The binder covers a largely helical surface of a bacterial hemerythrin-like domain-containing protein, where exposed hydrophobic side chains lie among charged and polar ones. All structures and binding effects described here are computed rather than measured, and may be mistaken.

Target sequence: MADFDTLYEQNHRIGEMANVLSFLIKDRQMCDADITCKLFFQYVNAVNEHLDLEERTLYKPLLTHSATRKLAENFLGGSAEIKRVFKQYVRHWCKNNELHIKDHQEFLDDTNKMFELIWNRIVDESEKLYPAVKKAEARAA

The starting design, a 94-residue minibinder: MIFFRKKEEKKELRRKWYEVKPELRKIIKEVIKKHLDEPPDELLEEIEKIYEEKVEAKFPDLDEDEKLFFFIEFLILFAHVYLEELEKYKKKKR

Here is the predicted structure of the unmutated complex.
């Protein structure tokens, strides 16, 4: 049984963390701040935990119905791709749980692309994934 | 991880934040203005001390989720004030 209150709060918090990080990373000196690094890794952990919770709780009823199977497969594929991109991003910009920024503009560009990727996923979840799961759970009840 | 509980608990937590936010804004602004011409090390030490003394000490019974809520709200406030003051400072230097 999906816990949509938790999922919505995770999405909201992920968005808030991205907004704060977007302000902080514009200043090169703030990118080295302990506060920025702590928030950055909280963001990374929050996204991973959110996707893991969805994988544990949302997709089974969608995969068993022909009408929703493609939707579920698309979101599962997107989740796997986001995790892969996230791991590559962290490997590139992080060492020993610290940000290592040699080119600030390149870091901003990569980070903003990642924030947009996650934001677009969050919107798609609210507009497409969660309504489909709620509908599937209501039919099963 | 950050989980907000029921709507009612979130409202109460936000109300507590708004009780302290105006004083925090004033303190943060003054500390930022003192350090705009300097490397950020001392600014960040003072900002972390403000959080410890004015937020954590004021709400000693917060659980992990509540502590994270206040930490993020504090960082949002800091970031907004910092960018505002930095922009004002740059205009004066022109």
């Amino acid at each position: 049984m999906a816990d949509f209150d938790t999922l919505y709060e995770q999405n909201h918090r992920i968005g808030e963390m991205a907004n704060v990080l977007s302000f902080l990373i514009k200043d090169r000196q703030m990118c080295d701040a302990d506060i920025t690094c702590k928030l950055f890794f909280q963001y990374v952990n929050a996204v991973n935990e959110h996707l893991d919770l969805e994988e544990r709780t949302l997709y089974k009823p969608l995969l068993t119905h022909s009408a929703t199977r493609k939707l579920a497969e698309n979101f599962l594929g997107g989740s796997a791709e986001i995790k892969r991109v996230f791991k590559q991003y962290v490997r590139h910009w992080c060492k020993n749980n610290e940000l290592h920024i040699k080119d600030h503009q390149e870091f901003l560009d990569d980070t903003n692309k990642m924030f947009e990727l996650i934001w677009n996923r969050i919107v798609d979840e609210s507009e497409k994934l969660y309504p489909a799961v709620k509908k599937a759970e209501a039919r099963a009840a | 991880m950050i989980f907000f509980r029921k709507k009612e608990e979130k409202k109460e937590l936000r109300r507590k934040w708004y009780e302290v936010k105006p004083e925090l804004r004033k303190i943060i602004k003054e500390v930022i203005k003192k350090h705009l011409d300097e490397p950020p090390d001392e600014l960040l030490e003072e900002i972390e001390k403000i959080y410890e003394e004015k937020v954590e000490a004021k709400f000693p019974d917060l659980d992990e989720d509540e502590k994270l809520f206040f930490f993020i709200e504090f960082l949002i406030l800091f970031a907004h004030v910092y960018l505002e003051e930095l922009e004002k400072y740059k205009k004066k230097k022109r």

Each round edits the incumbent, the best design so far.

## Round 1: M1->R and L75->F

M1->R changes the binder's N-terminal loop and L75->F its third helix. The starting design cannot be placed reliably on the target, so neither old residue has assignable contacts. Predicted affinity is essentially unchanged. The placement remains uncertain, and both edits are dropped.

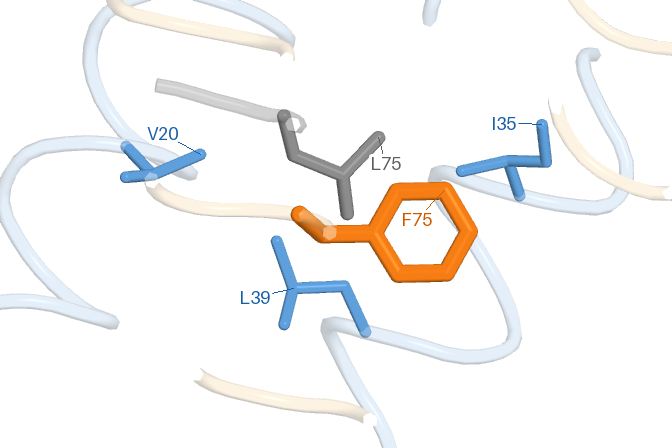
L75->F with target V20, I35 and L39, showing the old side chain in gray, the new in orange and target residues in blue. Only one of the repeated predictions is pictured each time, with dashes for its possible hydrogen bonds; the text counts only contacts that most of the models share.

## Round 2: D41->A

D41->A removes an acid from helix 2 of the still unplaced binder. The modelled interaction gets much stronger, and the edit is kept. The binder now adopts a defined position, with the A41 backbone hydrogen-bonded to target Q29. Losing the charge may relieve repulsion from the target loop carrying D27.

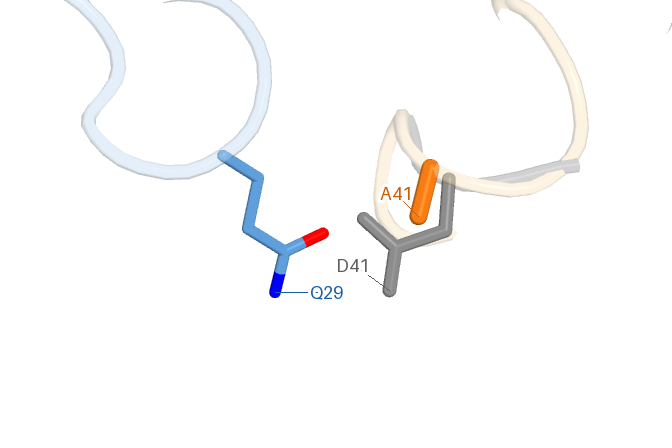
D41->A beside target Q29, with the old binder laid onto the new pose.

## Round 3: L68->N

L68->N puts an amide in helix 3, where leucine rests against target Q42. Predicted affinity is far higher, making this the incumbent. N68 keeps the packing and adds a hydrogen bond to Q42, while binder F3 gains contact with target E9, Q10 and R13. A short polar side chain probably suits the glutamine better.

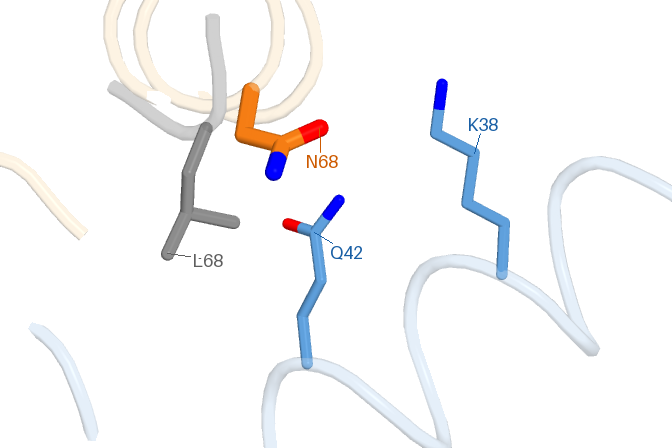
L68->N with target K38 and Q42.

## Round 4: N68->F and I76->E

N68->F replaces the partner of target Q42, and I76->E, also in helix 3, replaces an isoleucine touching target E16 and V20. The modelled interaction is much weaker, and the incumbent stays. The binder shifts: F68 meets target R13, M17 and Q42 without the hydrogen bond, and E76 sits near the like-charged E16. Either change could be responsible.

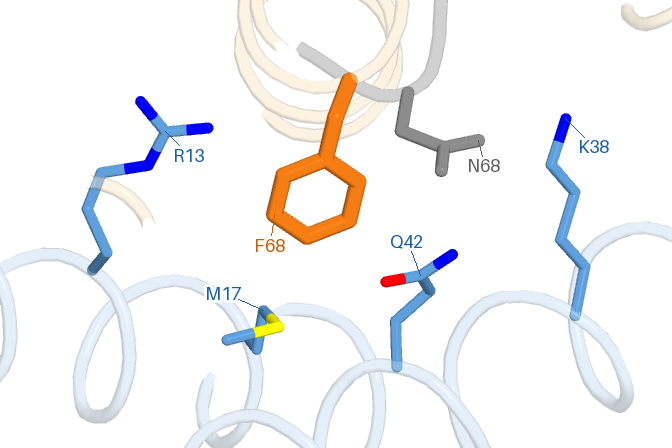
N68->F with target R13, M17, K38 and Q42.

## Round 5: F4->Y and F78->L

F4->Y alters a loop residue lying on target T6 and L53, and F78->L a helix 3 residue lying on target F23. The pair gives far lower predicted affinity and is discarded. Y4 only grazes target R56, and L78 has no persistent partner. Lost packing is the likely cost, though the edits cannot be judged separately.

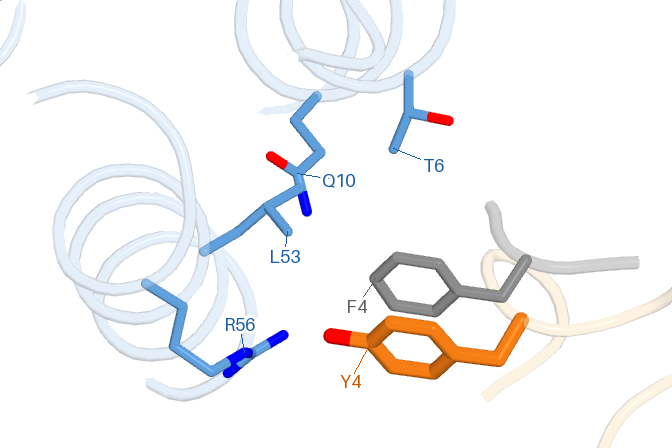
F4->Y with target T6, Q10, L53 and R56.

## Round 6: A41->T

A41->T adds a branched, hydroxyl-bearing side chain where the binder backbone bonds to target Q29. Predicted affinity stays about level, so alanine remains. T41 also hydrogen-bonds to Q29, suggesting that either small, uncharged residue can serve.

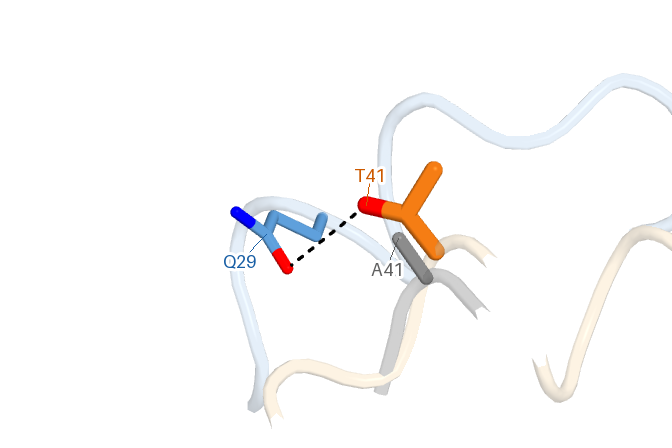
A41->T beside target Q29.

## Round 7: E48->F

In helix 2, E48->F replaces a glutamate that leans on target I35. The modelled interaction gets weaker, and the edit is dropped. F48 still touches I35, and binder L44 joins it, so the contacts do not explain the decline.

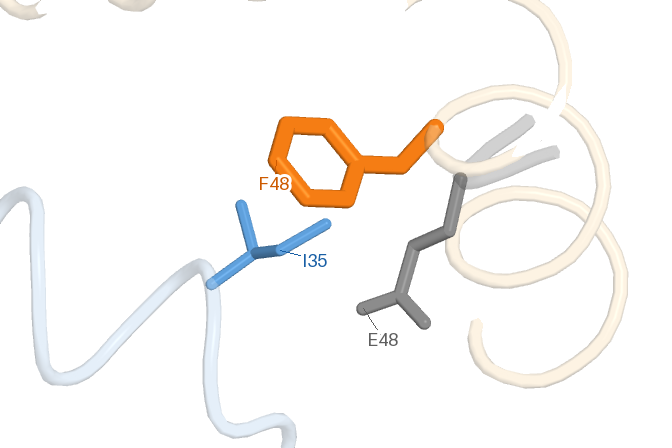
E48->F beside target I35.

## Round 8: E73->F

E73->F replaces a helix 3 glutamate that lies against target R13 and forms a salt bridge with it, close to the like-charged target E16. Predicted affinity falls sharply, and E73 stays. F73 touches R13 but cannot pair with its charge, and binder F69 loses its packing and backbone hydrogen bond to that arginine. The bridge apparently outweighs any repulsion from E16.

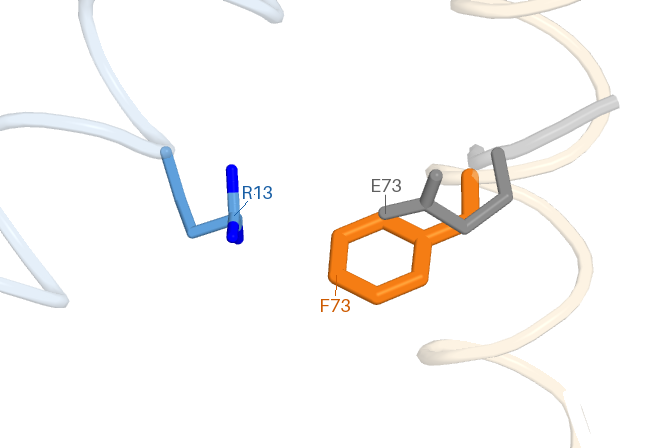
E73->F beside target R13.

## Round 9: A79->G

A79->G removes a helix 3 methyl group that contacts target V20 and F23. The result is lower predicted affinity, and alanine is retained. G79 merely brushes V20, and binder I76 loses its hold on that valine. Reduced packing and glycine's poor helix propensity may both contribute.

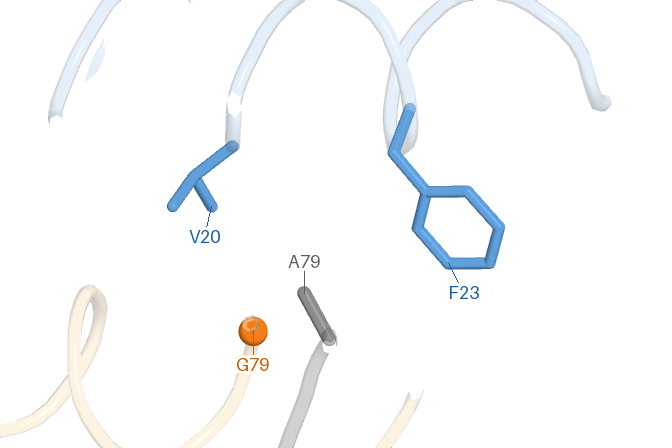
A79->G with target V20 and F23.

## Round 10: P40->F

P40->F replaces a helix 2 proline nestled against target D27, Q29 and M30. The modelled interaction becomes far weaker, and the edit is rejected. The binder can no longer be placed reliably. Proline's compact, rigid ring may provide a fit that a bulky aromatic cannot.

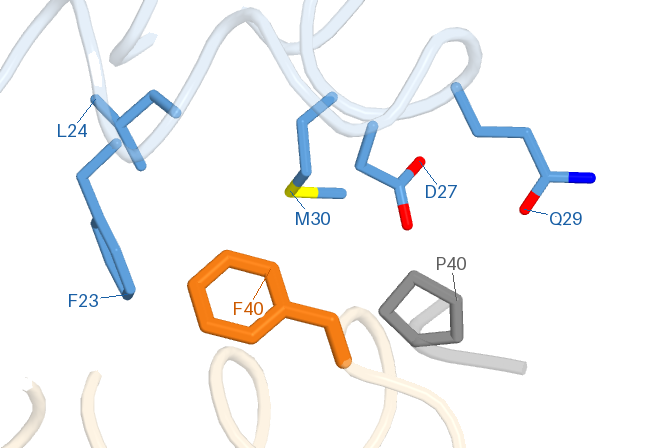
P40->F with target F23, L24, D27, Q29 and M30.

## Round 11: Y82->H

Y82->H changes a helix 3 tyrosine that spans target F23 and M30. Predicted affinity is much lower, so the incumbent stands. H82 retains only F23, and binder I72 loses contact with target Q42. The smaller, more polar ring probably covers this hydrophobic patch less well.

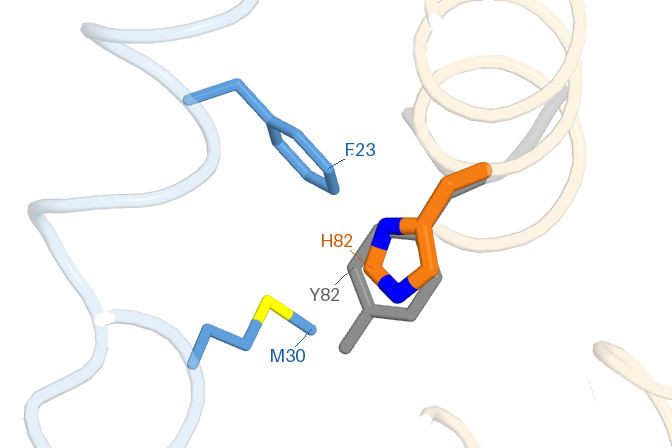
Y82->H with target F23 and M30.

## Round 12: N68->D

N68->D converts the amide that touches and hydrogen-bonds to target Q42 into an acid of similar size. The modelled interaction gets stronger, and the edit carries forward. D68 makes the same contacts, which leaves the gain unexplained, although attraction to nearby target K38 is a possibility.

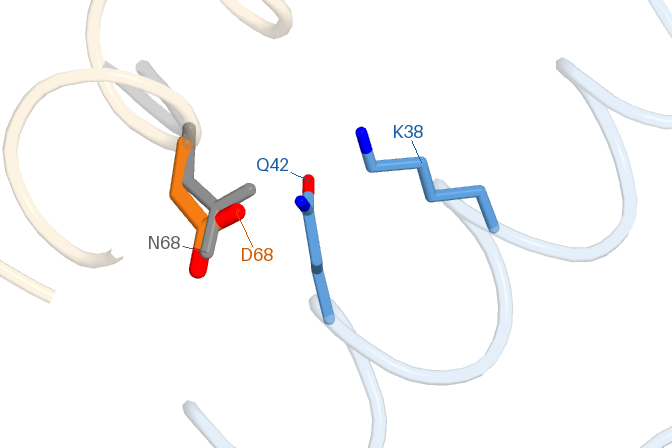
N68->D with target K38 and Q42.

## Round 13: K10->Y

In helix 1, K10->Y replaces a lysine salt-bridged to target E9. Predicted affinity drops steeply, and lysine stays. Y10 lies against E9 and hydrogen-bonds to it, but this neutral contact seems a poor substitute for a charge pair.

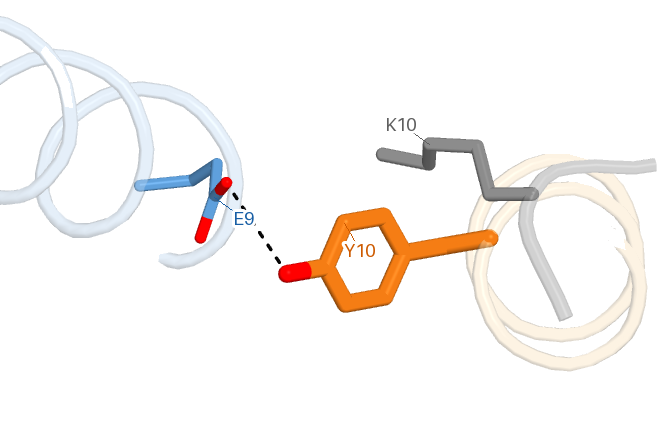
K10->Y beside target E9.

## Round 14: F3->L

F3->L shrinks a loop residue lying across target E9, Q10 and R13. A much weaker modelled interaction follows, and the edit is discarded. L3 reaches only Q10. The broad ring is probably better at covering the aliphatic stems of these polar side chains.

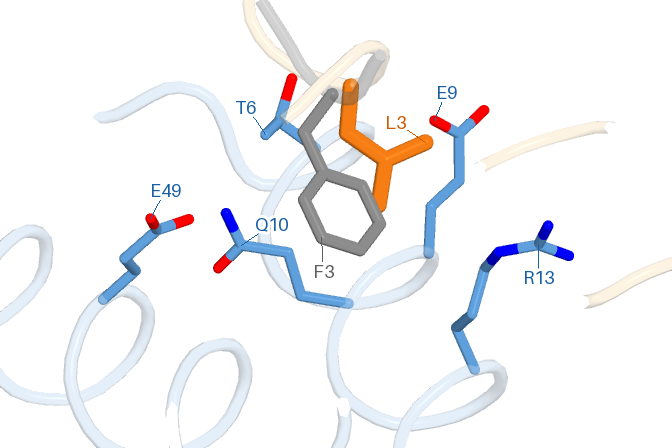
F3->L with target T6, E9, Q10, R13 and E49.

## Round 15: R5->K and A79->K

R5->K changes a loop residue with no lasting target contact, and A79->K an alanine that touches target F23 in the incumbent. Predicted affinity is higher, and both edits are kept. K5 also lacks a stable partner, whereas K79 stretches over target N19, V20 and F23. Binder L44 gains target A33 and I35. The added packing from K79 is a plausible cause, but neither edit is tested alone.

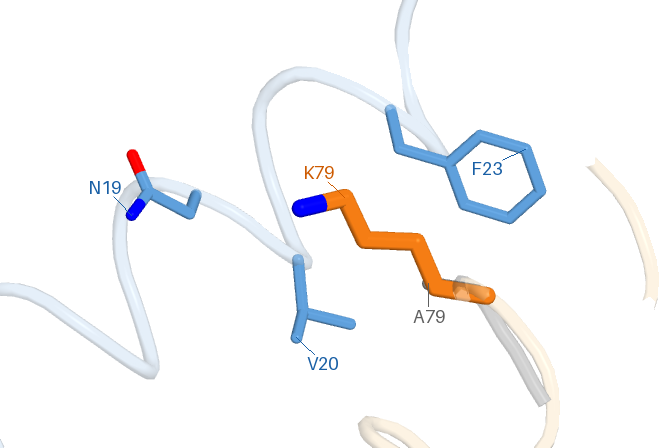
A79->K with target N19, V20 and F23.

## Round 16: F78->L and Y82->E

F78->L and Y82->E remove helix 3 rings that rest on target F23, with Y82 also covering target M30. The modelled interaction weakens greatly, and both rings stay. L78 makes no sustained contact, E82 keeps only F23, and binder P40 and A41 lose, respectively, packing and a hydrogen bond to target Q29. Poorer hydrophobic coverage probably matters, though each edit's share is unknown.

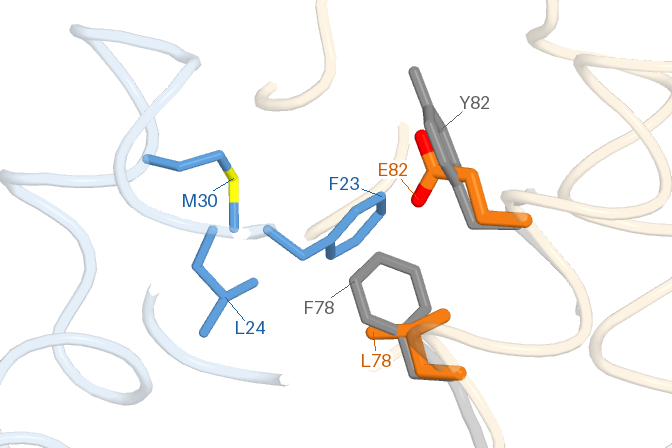
Y82->E and F78->L with target F23, L24 and M30.

## Round 17: I72->L

I72->L moves the branch point of a helix 3 side chain touching target R13 and M17. Predicted affinity is about the same, and isoleucine is retained. L72 keeps both partners, which suggests that either shape fits, despite some lost packing elsewhere.

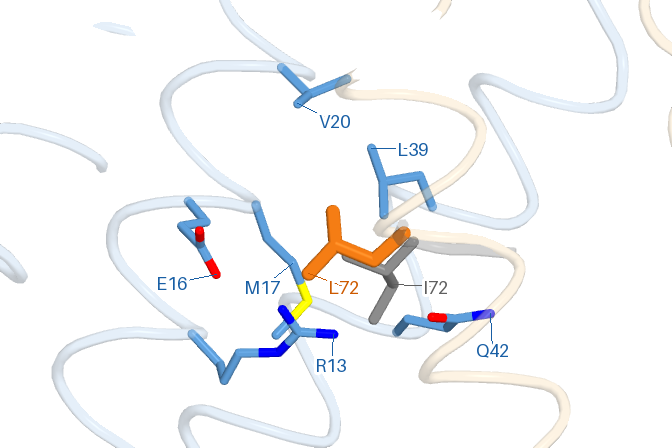
I72->L with target R13, E16, M17, V20, L39 and Q42.

## The final design

The best design is the incumbent from round 15. It carries R5->K, D41->A, L68->D and A79->K relative to the start, with far higher predicted affinity and a confidently modelled interface.

Final sequence: MIFFKKKEEKKELRRKWYEVKPELRKIIKEVIKKHLDEPPAELLEEIEKIYEEKVEAKFPDLDEDEKDFFFIEFLILFKHVYLEELEKYKKKKR

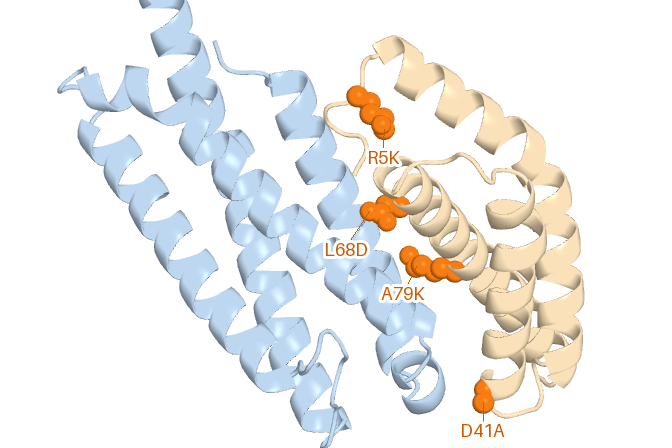
The whole final complex, with the target in pale blue, the binder in pale orange and side chains that differ from the start as orange spheres.

## What the target wants

The predictions favor a mostly hydrophobic face on binder helix 3, with F71, I72, L75 and I76 covering target M17, V20, I35 and L39. Around target F23 they favor large aromatics at binder positions 78 and 82 and a side chain with reach, such as lysine, at 79. The binder's N-terminal loop contributes the rings of F3 and F4. The evidence for F4, I76, F78 and K79 comes from paired edits, and F71 is untested.

At the polar contacts, the predictions favor binder P40 followed by a small, uncharged residue against target Q29, and a short hydrogen-bonding side chain at 68, preferably aspartate, against target Q42. They also favor the salt bridges from binder K10 to target E9 and from binder E73 to target R13.

On the binder, they argue against trading those bridges for aromatics, shrinking the rings at 3 and 82, and placing aspartate at 41, phenylalanine at 40 or 48, or glycine at 79.